The starting design was a nanobody (VHH) modelled against a DUF424 family protein from a Thermoplasmata archaeon, with all three CDRs lying across a site built largely from the target's strands.

Target sequence: MIYVKVHKRQGHICAAACDEELLGETLEEEPYCVTIKNEFFGGELVDDEDKATSALFQRSSSLNLFGERAVALAIEAGCIDPDNVVRIKGVPHAQMFAI

Starting nanobody: QVQLVESGGGPVEAGGSLRLSCAASGRLSGNDLLAWFRQAPGKEREFLSVLNWLGGTLSIADSVKGRFTMSRDPAKITVYLQMNGLKPEDTAVYYCAAVDGLGPIRLANPGDYADWGQGTQVTVSS

Structure prediction before any mutation:
């Protein structure tokens, strides 16, 4: 299962998604630190292969993704280049911003 | 919030190079976005480049692609703008800006950035 949350601002859609177990975690690996904030990622819990979420990713202006399952769904949807995935404490992370 | 201090501007001859620095106070989150903008006299702020602190460079404006490169040094909590092949039309005040990358951010919109440096003047002579 993954968490998915939609953020909208004046026609721009940001989809935030993370693997279920990651919500609220702080990942620190020098020189970097990031928190997977409940306020940003804590949305609807969906299946790892949810087609509505794939379609949401494809129409989003930006994506912010943490975890193997959330990132894999976005890659499968054609939204994330696997070469642009970074890892922090072994957790994959990817962002996308539409031009 | 993050305090930003630009440096490295100054006079330079056309065809020359400059490296601008933007030092950030404190520790940045991996989600933070850092960007360079410039403002020529009588013009609006123009987007140049943006990076994600964790993931690196995300975008560079077509107008400077191939001449300008953005980079970061995490140990110094600093981002850079390397400017090569400078032209008189590059004369402007150059600004560093930052925003928490959590949210629907328009990368080229100055109004979406929360923190700004005071700017550094670049003057390119012919």

All structures here were predicted, and every change in binding was a model's assessment of those structures, not a measurement. Residues are numbered sequentially along each chain, without an antibody numbering scheme.

In CDR1, Arg27 formed salt bridges with target Glu28 and Glu30, while the backbone of Gly30 paired with that of target Cys33. In CDR2, Trp53 and Leu54 rested on target Tyr32, and Asn52 hydrogen-bonded to target Gln95. CDR3 supplied nonpolar packing through Leu102 and Pro104, and salt bridges from Asp100 to target Lys37 and from Asp112 to target Arg9. Binder Leu33, Leu58 and Leu107 gathered around target Phe97.

The first variant changed binder Asn31 to His and Leu102 to Ala, and its predicted affinity was lower than that of the starting design. Asn31 had hydrogen-bonded to target Asn64, and Leu102 had lain against target Lys37, Phe40 and Phe41. Alanine offers little surface to aromatic rings, but the variant could not be placed reliably, and either substitution might have been responsible. The start remained the incumbent, the best design so far and the basis for the next variant.

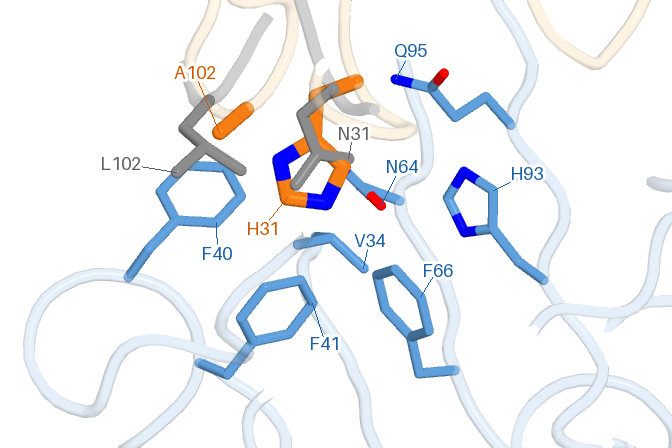
Asn31 to His and Leu102 to Ala, with old side chains in gray, new ones in orange, and target residues including Phe40, Phe41 and Asn64 in blue. Dashes in these pictures mark polar contacts in a single prediction; only those that persist from model to model count as bonds in the text.

Changing Gly101 to Val and Ile105 to Leu in CDR3 gave a predicted loss. Gly101 had only grazed target Asn64 and Gln95, as Ile105 had target Phe97. With no dependable pose, the contacts explained little, though valine may have restricted a backbone shape open to glycine.

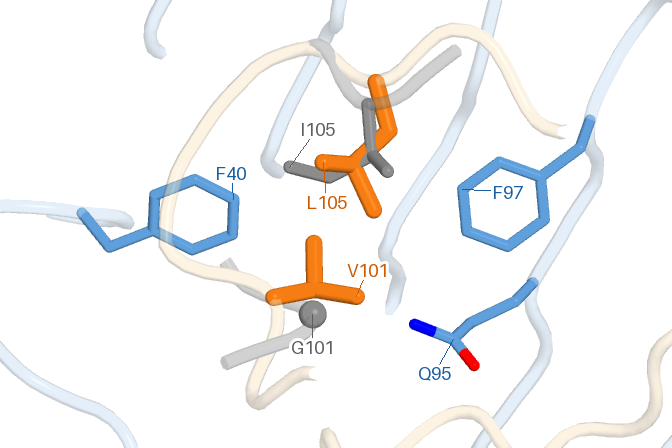
Gly101 to Val and Ile105 to Leu, with target Phe40, Gln95 and Phe97.

Ser29 to Tyr in CDR1 brought a predicted gain and was carried forward in a new incumbent. Serine had brushed target Cys33 and Val34, and tyrosine made only light contact with Cys33. Elsewhere, binder Leu54 picked up packing against target Ile88, so the benefit may have been indirect.

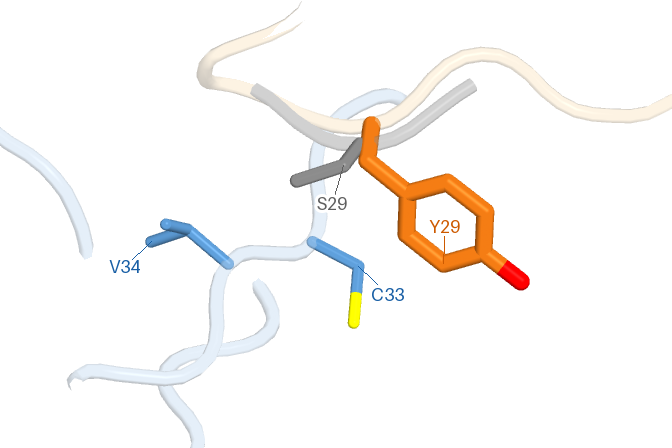
Ser29 to Tyr beside target Cys33 and Val34.

With binder Asn52 to Arg and Leu107 to Ile, predicted affinity was lower. Arginine kept the hydrogen bond to target Gln95 and lay against that residue and His93, while isoleucine reached target Ile99 as well as Phe97. Binder Gly101 gained a backbone hydrogen bond to target Gln95, but binder Leu54 lost its contact with target His93. Added contacts did not guarantee a better prediction.

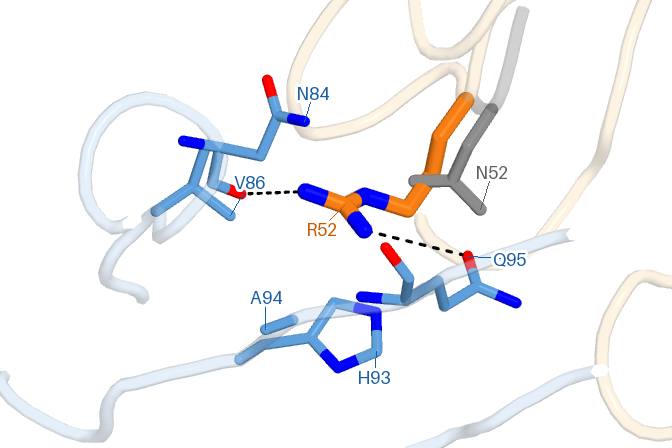
Asn52 to Arg among target Val86, His93 and Gln95.

Binder Asn52 to Arg alone produced a large predicted loss. Asparagine had bonded to target Gln95, whereas the arginine variant found no convincing placement. The long, charged side chain may have been hard to accommodate in this version of CDR2.

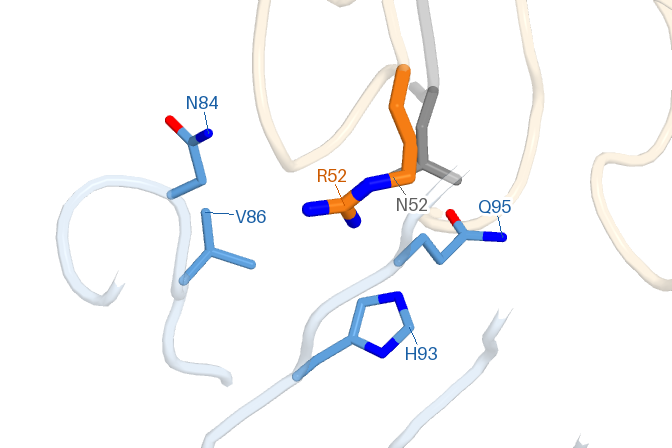
Asn52 to Arg with target Asn84, Val86, His93 and Gln95.

Leu54 to Ala in CDR2 left predicted affinity much lower. Leucine had covered a patch formed by target Tyr32, Val86, Ile88 and His93. The variant's pose was uncertain, but a methyl group probably could not fill that space in the incumbent's arrangement.

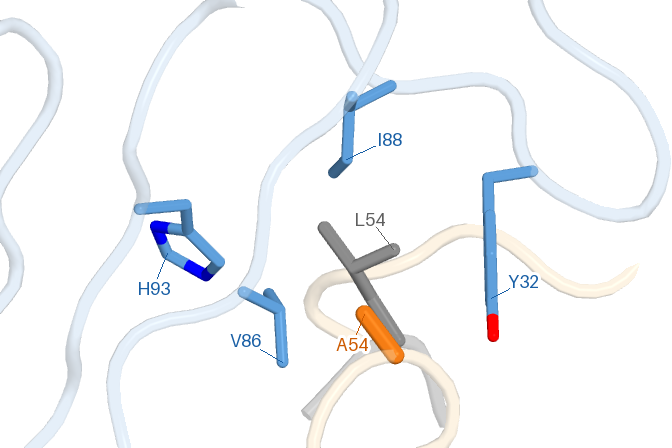
Leu54 to Ala facing target Tyr32, Val86, Ile88 and His93.

Pairing binder Leu54 to Ala with Leu107 to Phe resulted in a large predicted loss. Leu107 had rested on target Phe97, where another ring might in principle stack. No reliable complex emerged, so phenylalanine evidently did not make up for the shortened side chain at 54.

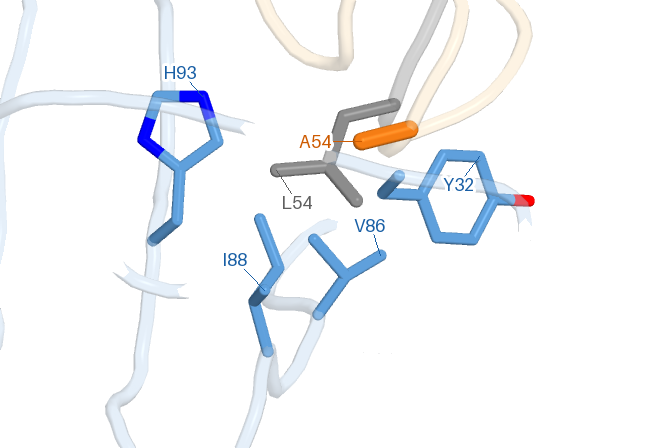
Leu54 to Ala and the target's Tyr32, Val86, Ile88 and His93.

Predicted affinity was far lower for binder Gly30 to Leu with Trp53 to Ile. Gly30 had made the backbone hydrogen bond to target Cys33, and Trp53 had packed against target Tyr32. Crowding at the backbone pairing or removal of the aromatic ring could have mattered, but there was no trustworthy pose to distinguish them.

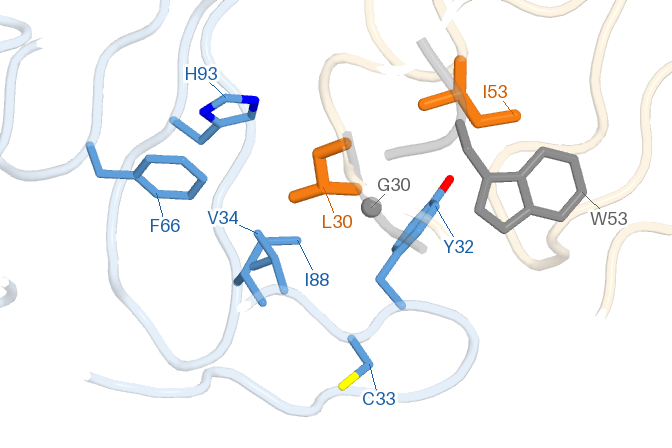
Gly30 to Leu and Trp53 to Ile near target Tyr32, Cys33 and Val34.

Tyr29 to Phe in CDR1 caused a large predicted loss. Only a hydroxyl was removed, from a residue in marginal contact with target Cys33, yet the binder could no longer be placed with confidence. The contacts did not explain this.

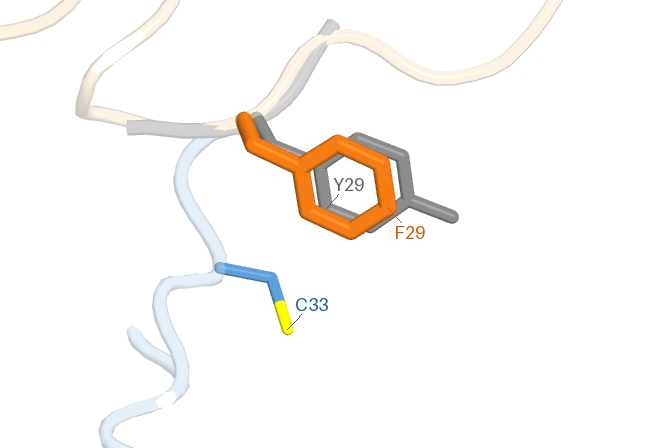
Tyr29 to Phe beside target Cys33.

For binder Leu54 to Ala with Ile105 to Ser, the predicted loss was large. Besides shortening the leucine at the target's Tyr32 patch, this put a small polar group where isoleucine had skimmed target Phe97. The pose was unresolved, and since Ala54 alone had fared badly, the serine's effect was unclear.

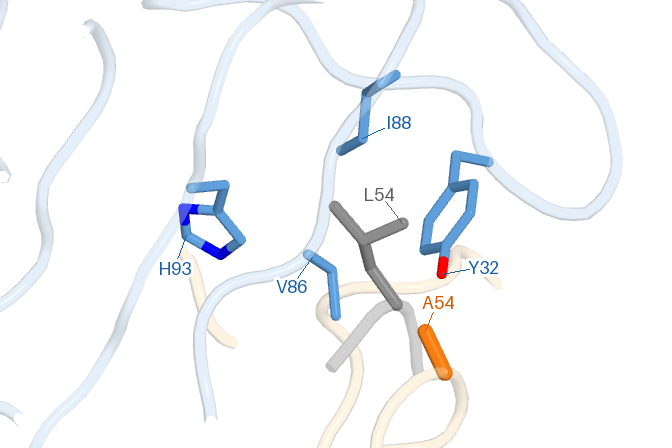
Leu54 to Ala shown with target Tyr32, Val86, Ile88 and His93.

Combining binder Asn52 to Arg and Leu54 to Ala gave a predicted gain, and both joined Tyr29 in the incumbent. The binder shifted: Arg52 lay on target Phe97 in place of the old bond to Gln95, and Ala54 kept only target Tyr32. Binder Gly30 switched its backbone partner from target Cys33 to Pro31. Binder Asn31 gave up target Asn64 and settled against target Tyr32, which binder Trp53 had left.

Each substitution alone had brought a large predicted loss, so their effects were not additive. Plausibly, the small residue at 54 and the long one at 52 together allowed a seating that neither supported separately.

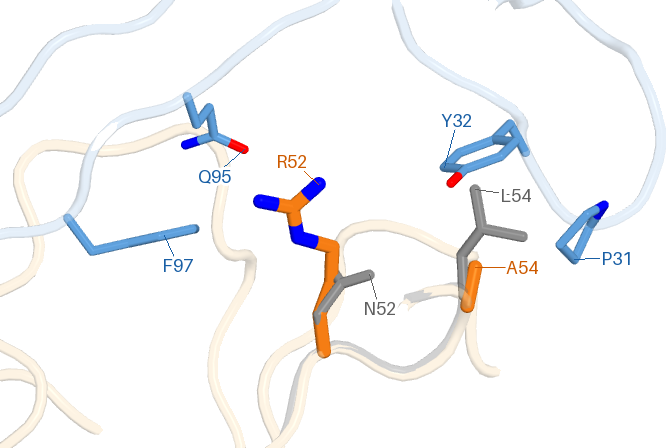
Leu54 to Ala and Asn52 to Arg with target Pro31, Tyr32, Gln95 and Phe97, the old binder laid onto the new pose.

Leu102 to Asn with Asp112 to Lys, both in CDR3, made predicted affinity much lower. In the shifted incumbent, Leu102 lay against target Val34 and Phe66 and bonded through its backbone to target Asn64, while Asp112 still paired with target Arg9. No firm pose was obtained, but an amide on a greasy patch and a positive charge beside arginine were both likely liabilities.

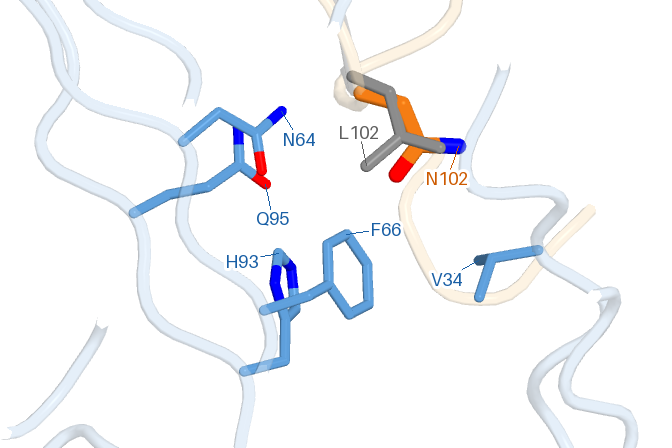
Leu102 to Asn near target Val34, Asn64 and Phe66, the variant laid onto the earlier design's pose.

A large predicted loss followed binder Asp112 to Gln. The salt bridge to target Arg9 dwindled to a glancing contact, and binder Asn31 lost a hydrogen bond to target His93. Glutamine is polar but neutral, which suggested that the negative charge mattered here.

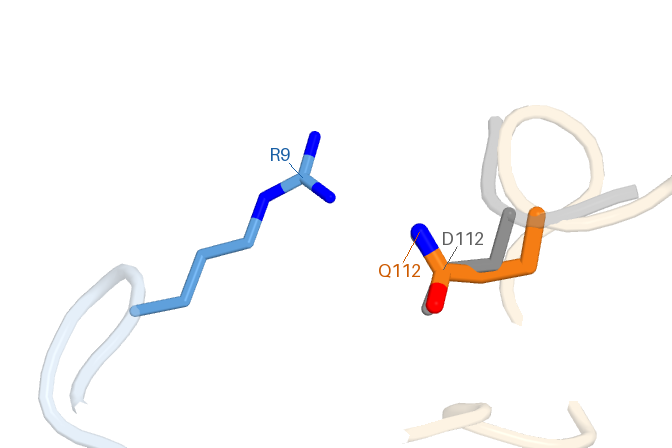
Asp112 to Gln opposite target Arg9.

Binder Ser59 to Thr with Pro104 to Gln left predicted affinity essentially unchanged, and the incumbent stayed. Threonine packed against target Ile99, which serine had hardly reached. Glutamine gave up proline's backbone bond to target Arg9 and its packing against Cys14 and Phe40, but binder Ile105 moved onto those residues. Binder Arg106 and Leu107 lost hydrogen bonds to the target's C-terminal backbone. The gains and losses apparently cancelled.

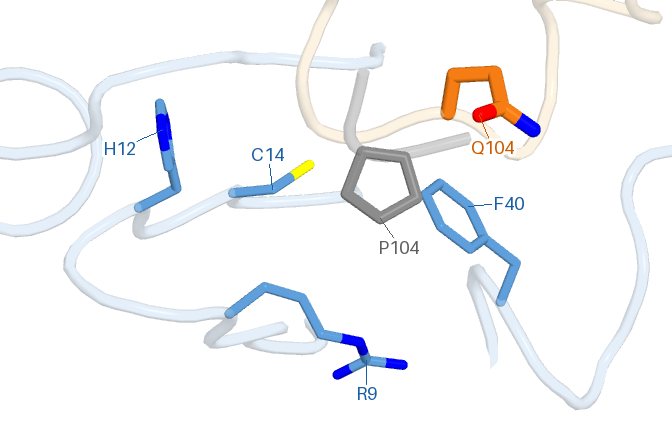
Pro104 to Gln with target Arg9, His12, Cys14 and Phe40.

Changing Leu102 to Gly and Asn109 to His in CDR3 led to a large predicted loss. Glycine retained the backbone bond to target Asn64 but not the packing against Val34 and Phe66, and binder Arg106 lost its bond to the backbone of target Ile99. Neither residue at 109 touched the target consistently, making the missing leucine the likelier cause, although it was not tested alone.

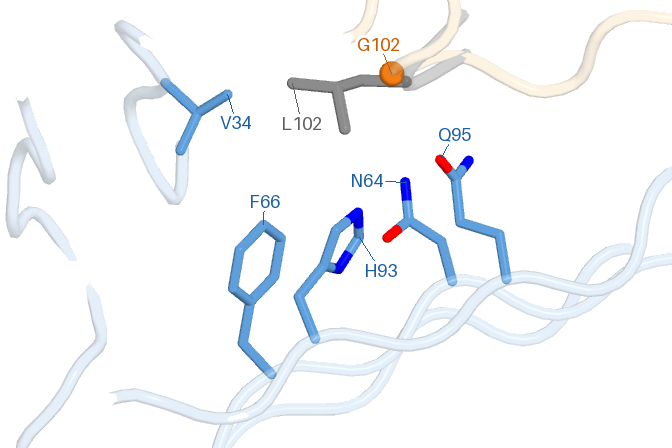
Leu102 to Gly beside target Val34, Asn64 and Phe66.

With Arg52 to Lys and Thr57 to Ile in CDR2, predicted affinity was much higher, and both entered the incumbent. Lysine exchanged arginine's packing against target Phe97 for a hydrogen bond to target Gln95, while binder Leu102 lost its backbone bond to target Asn64. Position 57 had no persistent target contact before or after. Lysine's slender chain may have delivered a donor well to the glutamine amide, but the gain belonged to the pair.

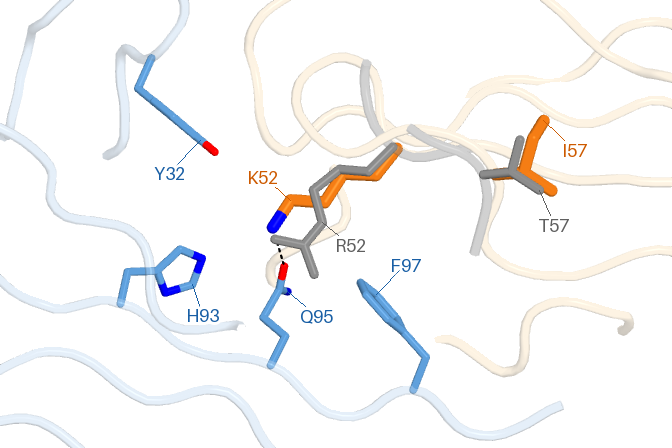
Arg52 to Lys and Thr57 to Ile with target Tyr32, His93, Gln95 and Phe97.

Gly30 to Asp in CDR1 gave a large predicted loss. The backbone pairing with target Pro31 gave way to a hydrogen bond to the backbone of target Cys33, and the binder moved. CDR3 gained packing, but binder Arg27 lost its salt bridge to target Glu30, and binder Tyr29 and Asn31 came off target Cys33 and Tyr32, respectively. A side chain here probably disturbed the close fit of CDR1.

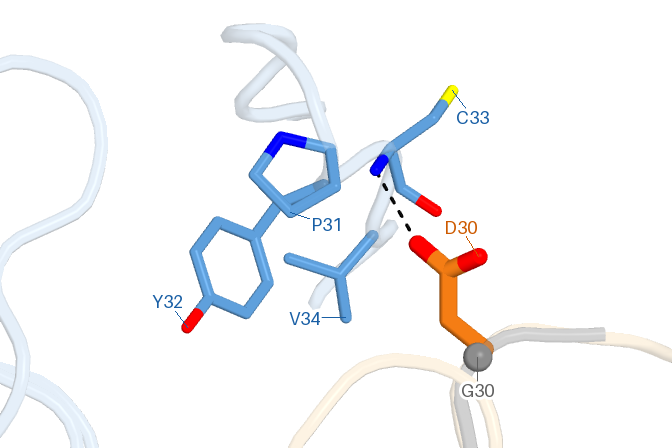
Gly30 to Asp with target Pro31, Tyr32, Cys33 and Val34, the old binder laid onto the new pose.

The best design overall carried Ser29 to Tyr, Asn52 to Lys, Leu54 to Ala and Thr57 to Ile. Its predicted affinity was much higher than the start's, and its interface was modelled with confidence.

Final nanobody: QVQLVESGGGPVEAGGSLRLSCAASGRLYGNDLLAWFRQAPGKEREFLSVLKWAGGILSIADSVKGRFTMSRDPAKITVYLQMNGLKPEDTAVYYCAAVDGLGPIRLANPGDYADWGQGTQVTVSS

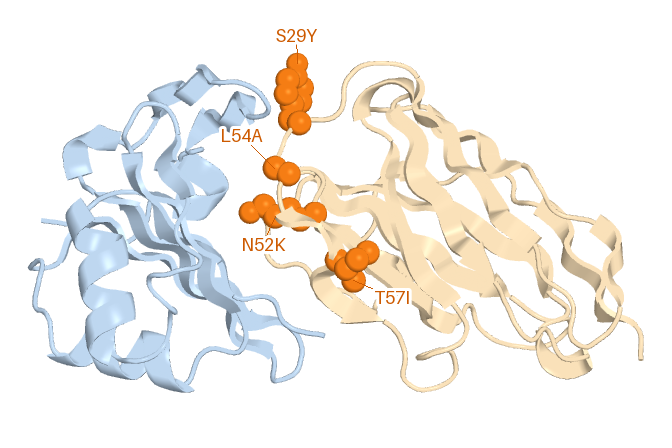
The whole final complex, with the target pale blue, the binder pale orange and the side chains that differ from the start as orange spheres.

Against this target, the predictions favored a CDR1 held close to the stretch from target Glu30 to Cys33, with Arg27 for the salt bridge, tyrosine at 29 and glycine at 30 for backbone pairing. Binder Asn31 added hydrogen bonds to target His93 and Gln95. In CDR2 they favored a long hydrogen-bond donor at 52 together with a small residue at 54, best realized as Lys52 and Ala54 alongside Ile57.

The favored interface also kept binder leucines 33, 58 and 107 around target Phe97, a nonpolar side chain at 102 for target Val34 and Phe66, and an acid at 112 for target Arg9. Binder Arg106 and Leu107 bonded to the target's C-terminal backbone, and Pro104 covered target Cys14 and Phe40, a role Ile105 could apparently take over. The predictions argued against adding a side chain at binder position 30, removing the hydroxyl at 29, losing the charge at 112, or introducing Arg52 or Ala54 alone. Less certainly, because those substitutions came in pairs, they disfavored a small or polar residue at 102 and a branched one at 101.